Engineer: The target is an autoinducer binding domain-containing protein from Legionella.

Target sequence: MDVSKQQSRYLHSTFPEQFELQFYKNFHSLKKIGCDYFYFLGFNSGMSHRFCTDNNWIDFYHDEKFILDDPLKRIAEASTFIALPWSQITFSKKSEKKAIEGRQSFGLYNGITITRERNNKKYIFALSTEEMGHDLARYLLLEKSQVLQDFLTNCMQLFDQYLYMIFKDNSLMN

Starting binder: MIVLKGKDGLHVQVVKFNDDEAVIMVASTEGLDMEFLKVKAKDVTPENIKYDEEKNEVEVKAGDKTFVLYLDENGKGKIKEK

Predicted starting complex, target first:
Amino acid sequence: MDVSKQQSRYLHSTFPEQFELQFYKNFHSLKKIGCDYFYFLGFNSGMSHRFCTDNNWIDFYHDEKFILDDPLKRIAEASTFIALPWSQITFSKKSEKKAIEGRQSFGLYNGITITRERNNKKYIFALSTEEMGHDLARYLLLEKSQVLQDFLTNCMQLFDQYLYMIFKDNSLMN
Amino acid sequence: MIVLKGKDGLHVQVVKFNDDEAVIMVASTEGLDMEFLKVKAKDVTPENIKYDEEKNEVEVKAGDKTFVLYLDENGKGKIKEK
């Protein structure tokens, strides 16, 4: 299926190539320790931008309509700060389990969702592994917390740099 | 999951992974950093994790040790052993 025919499903803009390359570069530190999937979503002033290492999951997510009842989306949007292992999600209704089971059926295991808010910006991270036996969420928070913190900081700074570039360009168009 | 919100953006969160292991995280809206304290899951109780409103601190008793989670002079979340 052609991704362009599904454009109405992609509510968030993508980043210019130079920023996407830097998101991949930042992700290398986590990939070395068994993280296989990274999703980033940044919000500011009614704008939103996404980065994802696996766009086939994005297609599947929308085809299955998980967006209607995704507990990770609900919790992340309602939280100013949270670090939530997917195994610890509290479901508000039965249909939300399908979105989590869908992640597992697609090979997204043992993940964690992290949110931060600062200065009218919101940052949402999702991280997971293709290795079912690797408890990634636990490993990141208990064993590799400094690697995780550096990664999160680098990505939040990268989003801030992008926003500064957009603001500067808009000012020059006067 | 336990979330404690103090003054000036102090945010403390507890994540319990299993019957044995948990982590306590401290952060604020003034910085990008998070700091992490490993604790035993059995120590995650209201008696052991208390907010002190006067000092704007969270005190954590973990075994024989006591830790203080606070905002430093730059508004960043920090952990120190009492």

Analyst: Every structure and outcome here is a computed prediction, with no assay behind it.

Engineer: The first mutant has Gln13Ala and Phe36Trp. Binder Gln13 hydrogen-bonds to the backbone of target Ala83, and binder Phe36 rests on target Leu141 and Ser145.

Analyst: It is expected to be a weaker binder, so the starting design remains the parent. Trp36 additionally reaches target Gln149, but Ala13, now against target Phe81, cannot make the hydrogen bond. That loss may contribute.

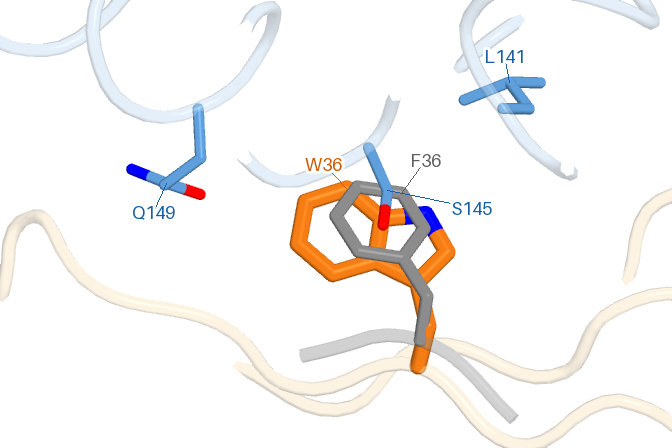
Phe36Trp beside target Leu141, Ser145 and Gln149, with the old side chain gray, the new one orange and target residues blue. Throughout, dashed lines are the polar contacts of just the one model drawn; the text follows the consensus of the predictions, so the two can differ.

Engineer: What about Glu21Gln with Asp33Ser? Glu21 forms a salt bridge with target Arg138 and touches Leu142, while Asp33 only grazes the target.

Analyst: The pair is predicted to be neutral and is not kept. Gln21 hydrogen-bonds to Arg138 and still touches Leu142, suggesting the charge is dispensable.

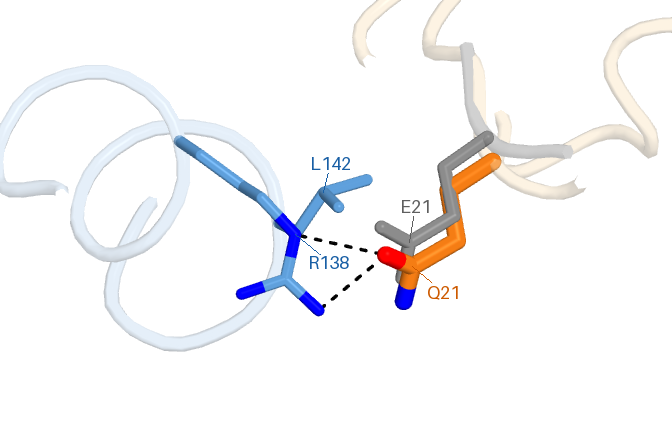
Glu21Gln with target Arg138 and Leu142.

Engineer: Suppose His11Met, Glu21Tyr, Asp33His and Phe36Trp come together. His11 lies against target Phe81.

Analyst: That mutant comes out far behind in the prediction. It has no reliable bound arrangement, so contacts cannot identify the cause.

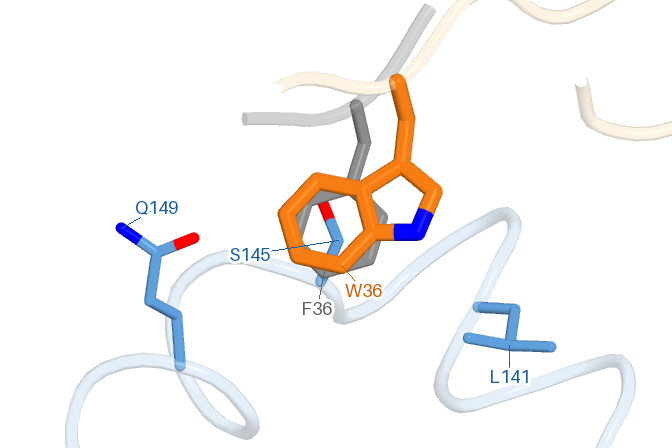
Phe36Trp with target Leu141, Ser145 and Gln149.

Engineer: And Lys16Glu with Leu32Phe? Lys16 bonds through its backbone to target Gln88. Leu32, in a loop, nestles against target Arg118, Thr153 and Met156.

Analyst: The prediction is essentially unchanged, and the parent stays. Glu16 keeps the backbone bond, which needs no particular side chain. Phe32 trades target Thr153 for Tyr123, so this patch seems to accept another hydrophobic shape.

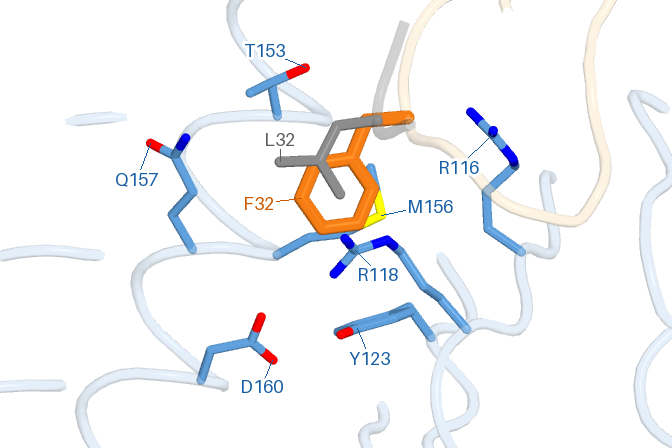
Leu32Phe among target Arg118, Tyr123, Thr153 and Met156.

Engineer: How do Lys5Glu and Glu21Asp fare? Lys5 just brushes target Thr80, and Glu21 pairs with target Arg138.

Analyst: They are predicted to be neutral and are left out. Glu5 makes no lasting contact, and the shorter Asp21 preserves the salt bridge, so little changes.

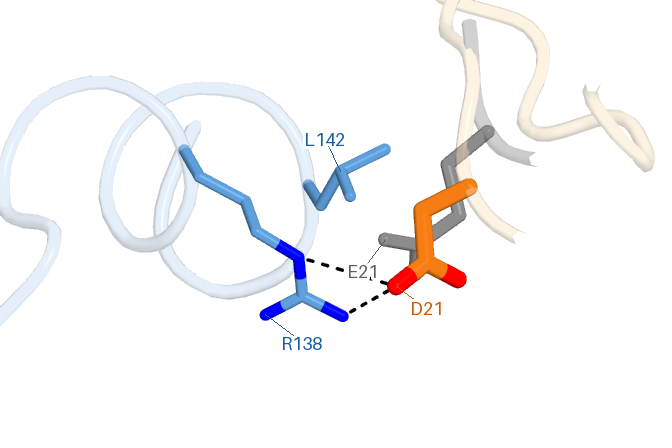
Glu21Asp near target Arg138 and Leu142.

Engineer: Take Val15Glu and Leu32Ile. Val15 sits on target Pro85, and Leu32 on the patch around target Met156.

Analyst: These are predicted to be deleterious together. Ile32 retains leucine's contacts, and Glu15 adds a hydrogen bond to target Gln88, but binder Ser28 loses its backbone bond to target Arg116. A charge may be poorly suited to the nonpolar proline ring.

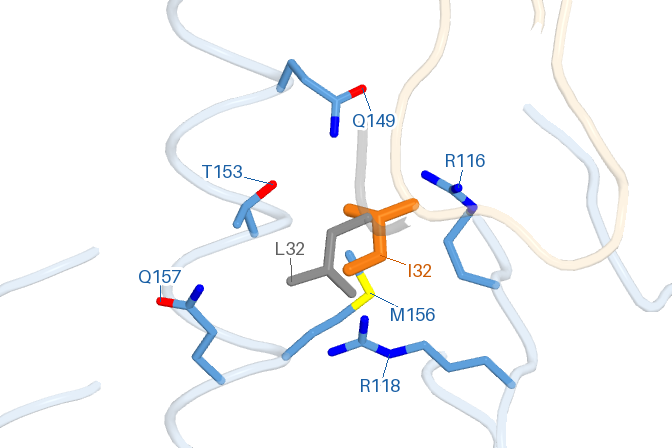
Leu32Ile with target Arg116, Arg118, Thr153 and Met156.

Engineer: What of His11Arg, Lys16Tyr, Phe17Val and Asn18Ile? Phe17 covers target Arg138, Leu141 and Leu142. His11 meets target Phe81, Lys16 bonds to Gln88, and Asn18 skims Arg138.

Analyst: A much weaker binder is expected. Tyr16 takes over much of Phe17's site while Val17 inherits the Gln88 bond, suggesting the strand has slipped. Binder Ser28 and Gly31 also lose their bonds to target Arg116.

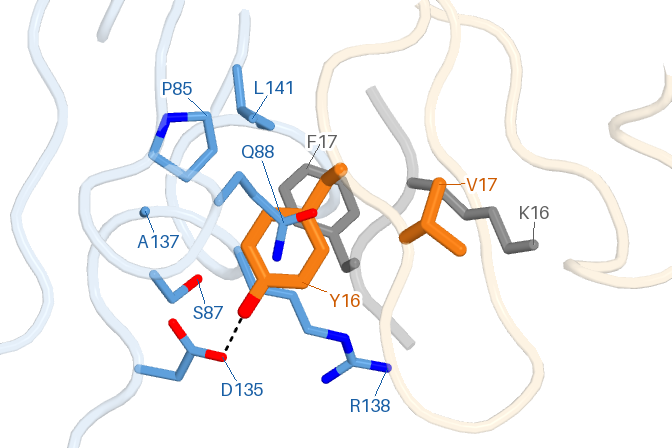
Lys16Tyr and Phe17Val near target Pro85, Gln88, Arg138 and Leu141.

Engineer: Consider Lys5Ala with Val23Thr. Lys5 is peripheral, and Val23 leans on target Leu142.

Analyst: This comes out about level and is not adopted. Thr23 hardly reaches Leu142, while binder Met25 and Thr29 gain contact with target Phe81, perhaps compensating.

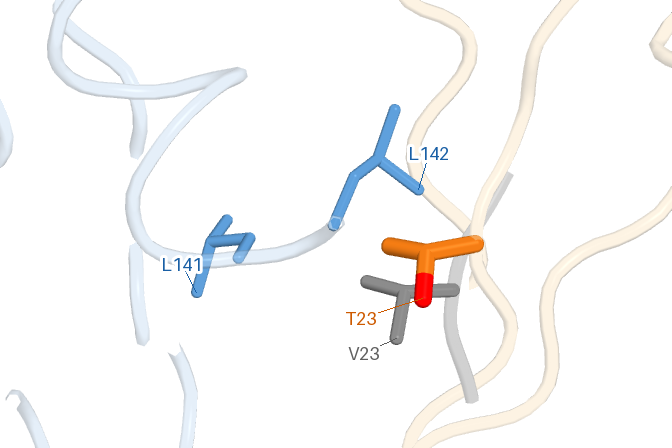
Val23Thr beside target Leu141 and Leu142.

Engineer: What happens with His11Asp and Val15Leu, whose original residues touch target Phe81 and Pro85 respectively?

Analyst: The mutant comes out ahead in the prediction and becomes the parent. Asp11 hydrogen-bonds to target Thr80 while staying against Phe81, and Leu15 remains on Pro85. Binder Met25 now meets Phe81, and Met34 meets target Arg116. The added bond, a larger hydrophobic side chain, or both could explain it.

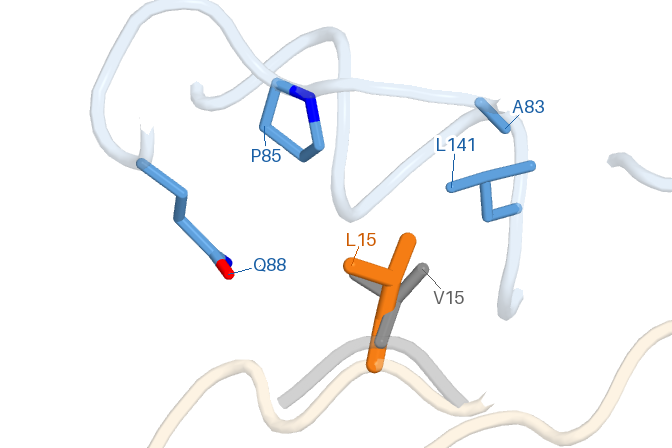
Val15Leu with target Ala83, Pro85, Gln88 and Leu141.

Engineer: On that parent, how about Lys5Ser, Leu15Ile, Leu32Glu and Lys38Met? Lys5 now bonds to target Thr80, Leu15 touches Pro85, Leu32 lies on Thr153 and Met156, and Lys38 on Leu142.

Analyst: The set is predicted to be deleterious. Glu32 gains a salt bridge to target Arg118 but leaves Thr153 and Met156, plausibly a poor exchange for hydrophobic burial. Ser5 loses its bond too, while Ile15 and Met38 keep their partners.

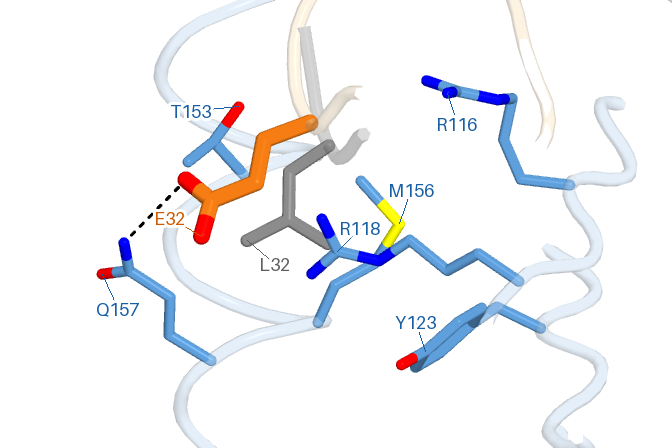
Leu32Glu among target Arg118, Thr153, Met156 and Gln157.

Engineer: And Gln13Thr with Lys38Val? Gln13 runs along target Phe81 and Ile82 and bonds to the Ala83 backbone. Lys38 touches target Leu142.

Analyst: This falls far behind in the prediction, with no dependable docking arrangement. Both replacements are shorter and may lack the reach, though there are no contacts to confirm that.

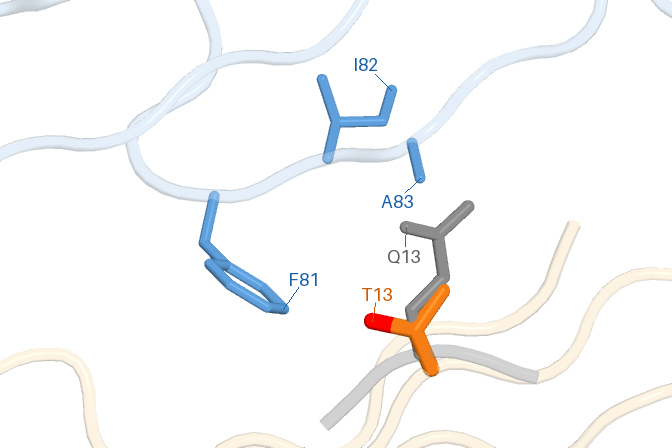
Gln13Thr beside target Phe81, Ile82 and Ala83.

Engineer: What about Met34Asn and Phe36His? Met34 contacts target Phe81, Arg116 and Gln149, and Phe36 contacts Leu141 and Ser145.

Analyst: They are predicted to be strongly deleterious. Asn34 keeps only Phe81, His36 scarcely meets the target, and binder residues 28, 31 and 32 lose their backbone bonds to target Arg116. Nonpolar packing here probably helps seat the loop.

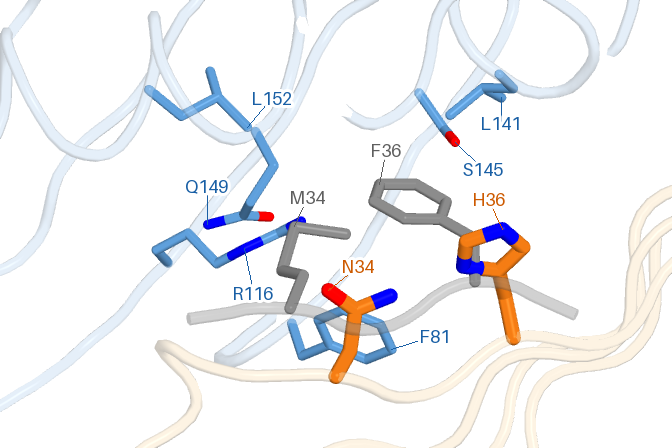
Met34Asn and Phe36His near target Phe81, Arg116, Leu141, Ser145 and Gln149.

Engineer: Take Phe17Met with Glu21Arg. Both original residues contact target Arg138 and Leu142.

Analyst: No real change is predicted, so the parent stands. Met17 covers the same residues as phenylalanine. Arg21 sits near the like-charged Arg138 but forms a salt bridge with target Glu143, and those effects may cancel.

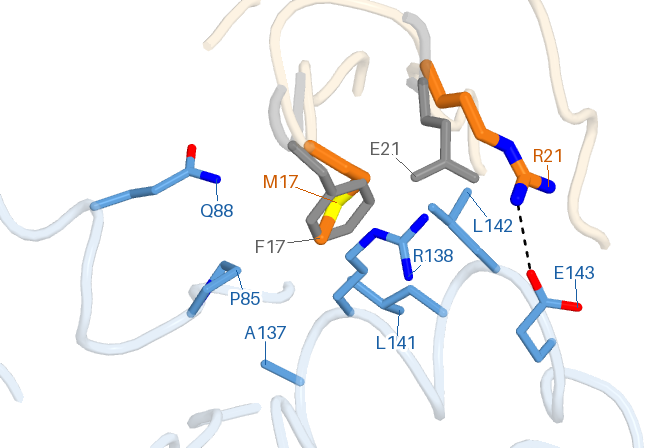
Phe17Met and Glu21Arg with target Arg138, Leu141, Leu142 and Glu143.

Engineer: How about Phe17Tyr and Phe36Met? Both phenylalanines touch target Leu141, with Phe17 also on Arg138 and Leu142, and Phe36 on Ser145.

Analyst: This is expected to be a stronger binder and takes over as parent. Tyr17 extends to target Pro85 and Ala137, hydrogen-bonds to Asp135 and the Arg138 backbone, and takes the Gln88 bond from binder Lys16. Met36 additionally reaches target Leu148 and Gln149. Tyrosine's hydroxyl and methionine's flexibility could each help.

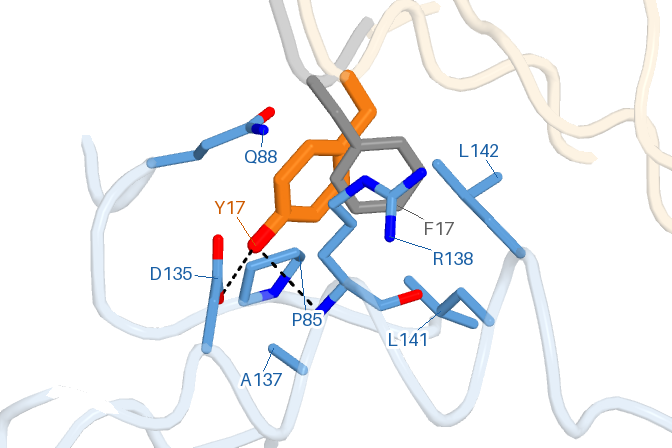
Phe17Tyr among target Pro85, Gln88, Asp135, Arg138 and Leu141.

Engineer: What of Thr29Ser, Gly31Glu, Leu32Ile and Phe67Tyr? Thr29 grazes target residues 117 to 119, Gly31 and Leu32 bond through their backbones to target Arg116, and Phe67 has no stable contact.

Analyst: Together they are predicted to be beneficial, giving a new parent. Binder Ser29 and Glu30 form backbone bonds to target Asn119, and Glu30 also to Arg118. Glu31 and Ile32 keep the old contacts, and Tyr67 stays off the interface. The loop may fit the target's strand better, but no single substitution can be credited.

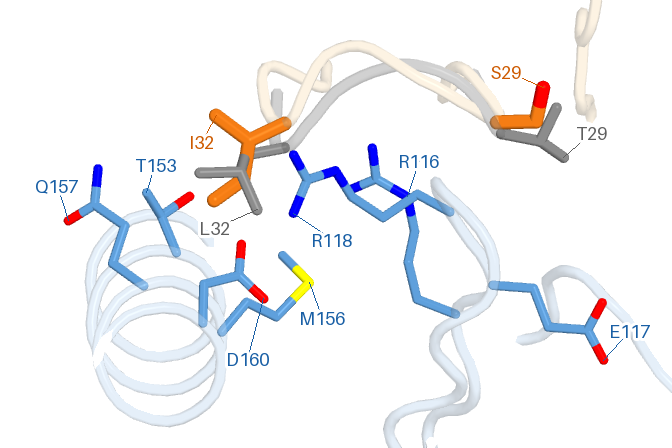
Leu32Ile and Thr29Ser near target Arg116, Glu117, Arg118 and Met156.

Engineer: And Glu21Lys with Val26Ala? Glu21 pairs with target Arg138, and Val26 only brushes target Phe81.

Analyst: That mutant comes out behind in the prediction. Lys21 faces Arg138 without the Glu143 salt bridge that arginine found, which may leave the repulsion uncompensated. Ala26 loses its marginal contact and could also contribute.

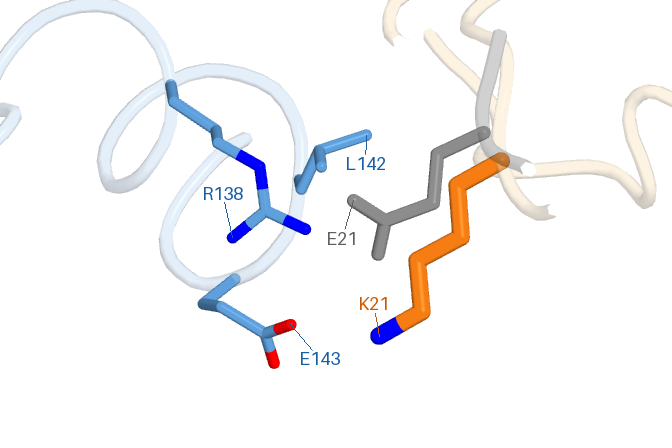
Glu21Lys with target Arg138, Leu142 and Glu143.

Engineer: Which design is best overall?

Analyst: The one carrying His11Asp, Val15Leu, Phe17Tyr, Thr29Ser, Gly31Glu, Leu32Ile, Phe36Met and Phe67Tyr. It is expected to be a far stronger binder than the start, with a confidently modelled interface.

Final binder: MIVLKGKDGLDVQVLKYNDDEAVIMVASSEEIDMEMLKVKAKDVTPENIKYDEEKNEVEVKAGDKTYVLYLDENGKGKIKEK

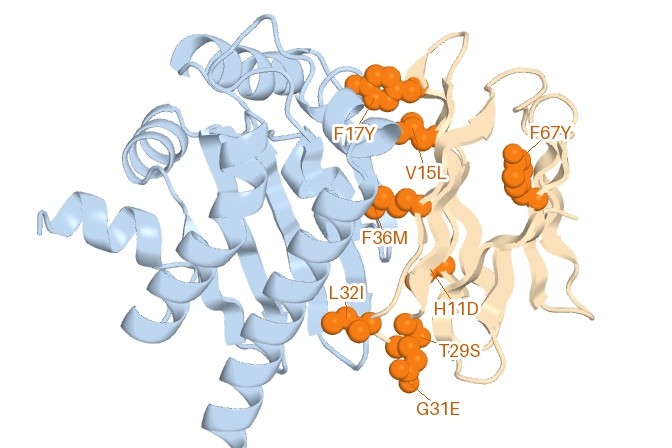
The final complex, with the target pale blue, the binder pale orange and side chains that differ from the start as orange spheres.

Engineer: So what does this target want from a binder?

Analyst: The predictions favor a sheet whose side chains cover target Phe81 to Pro85 and the helix around Leu141, plus a loop at binder positions 28 to 32 that bonds through its backbone to target residues 116 to 119.

On the binder, they favor Asp11 by target Thr80, Gln13 reaching the Ala83 backbone, leucine at 15 on Pro85, and tyrosine at 17 to combine packing with hydrogen bonds. Position 32 suits a hydrophobic residue against target Met156, and methionines suit 34 and 36. Position 21 accepts glutamate, aspartate or glutamine beside target Arg138.

They argue against shortening Gln13, a charge at 15 or 32, polar residues at 34 and 36, an uncompensated positive charge at 21, and changes that shift the strand around 17. Since substitutions always came in groups, each preference is an inference.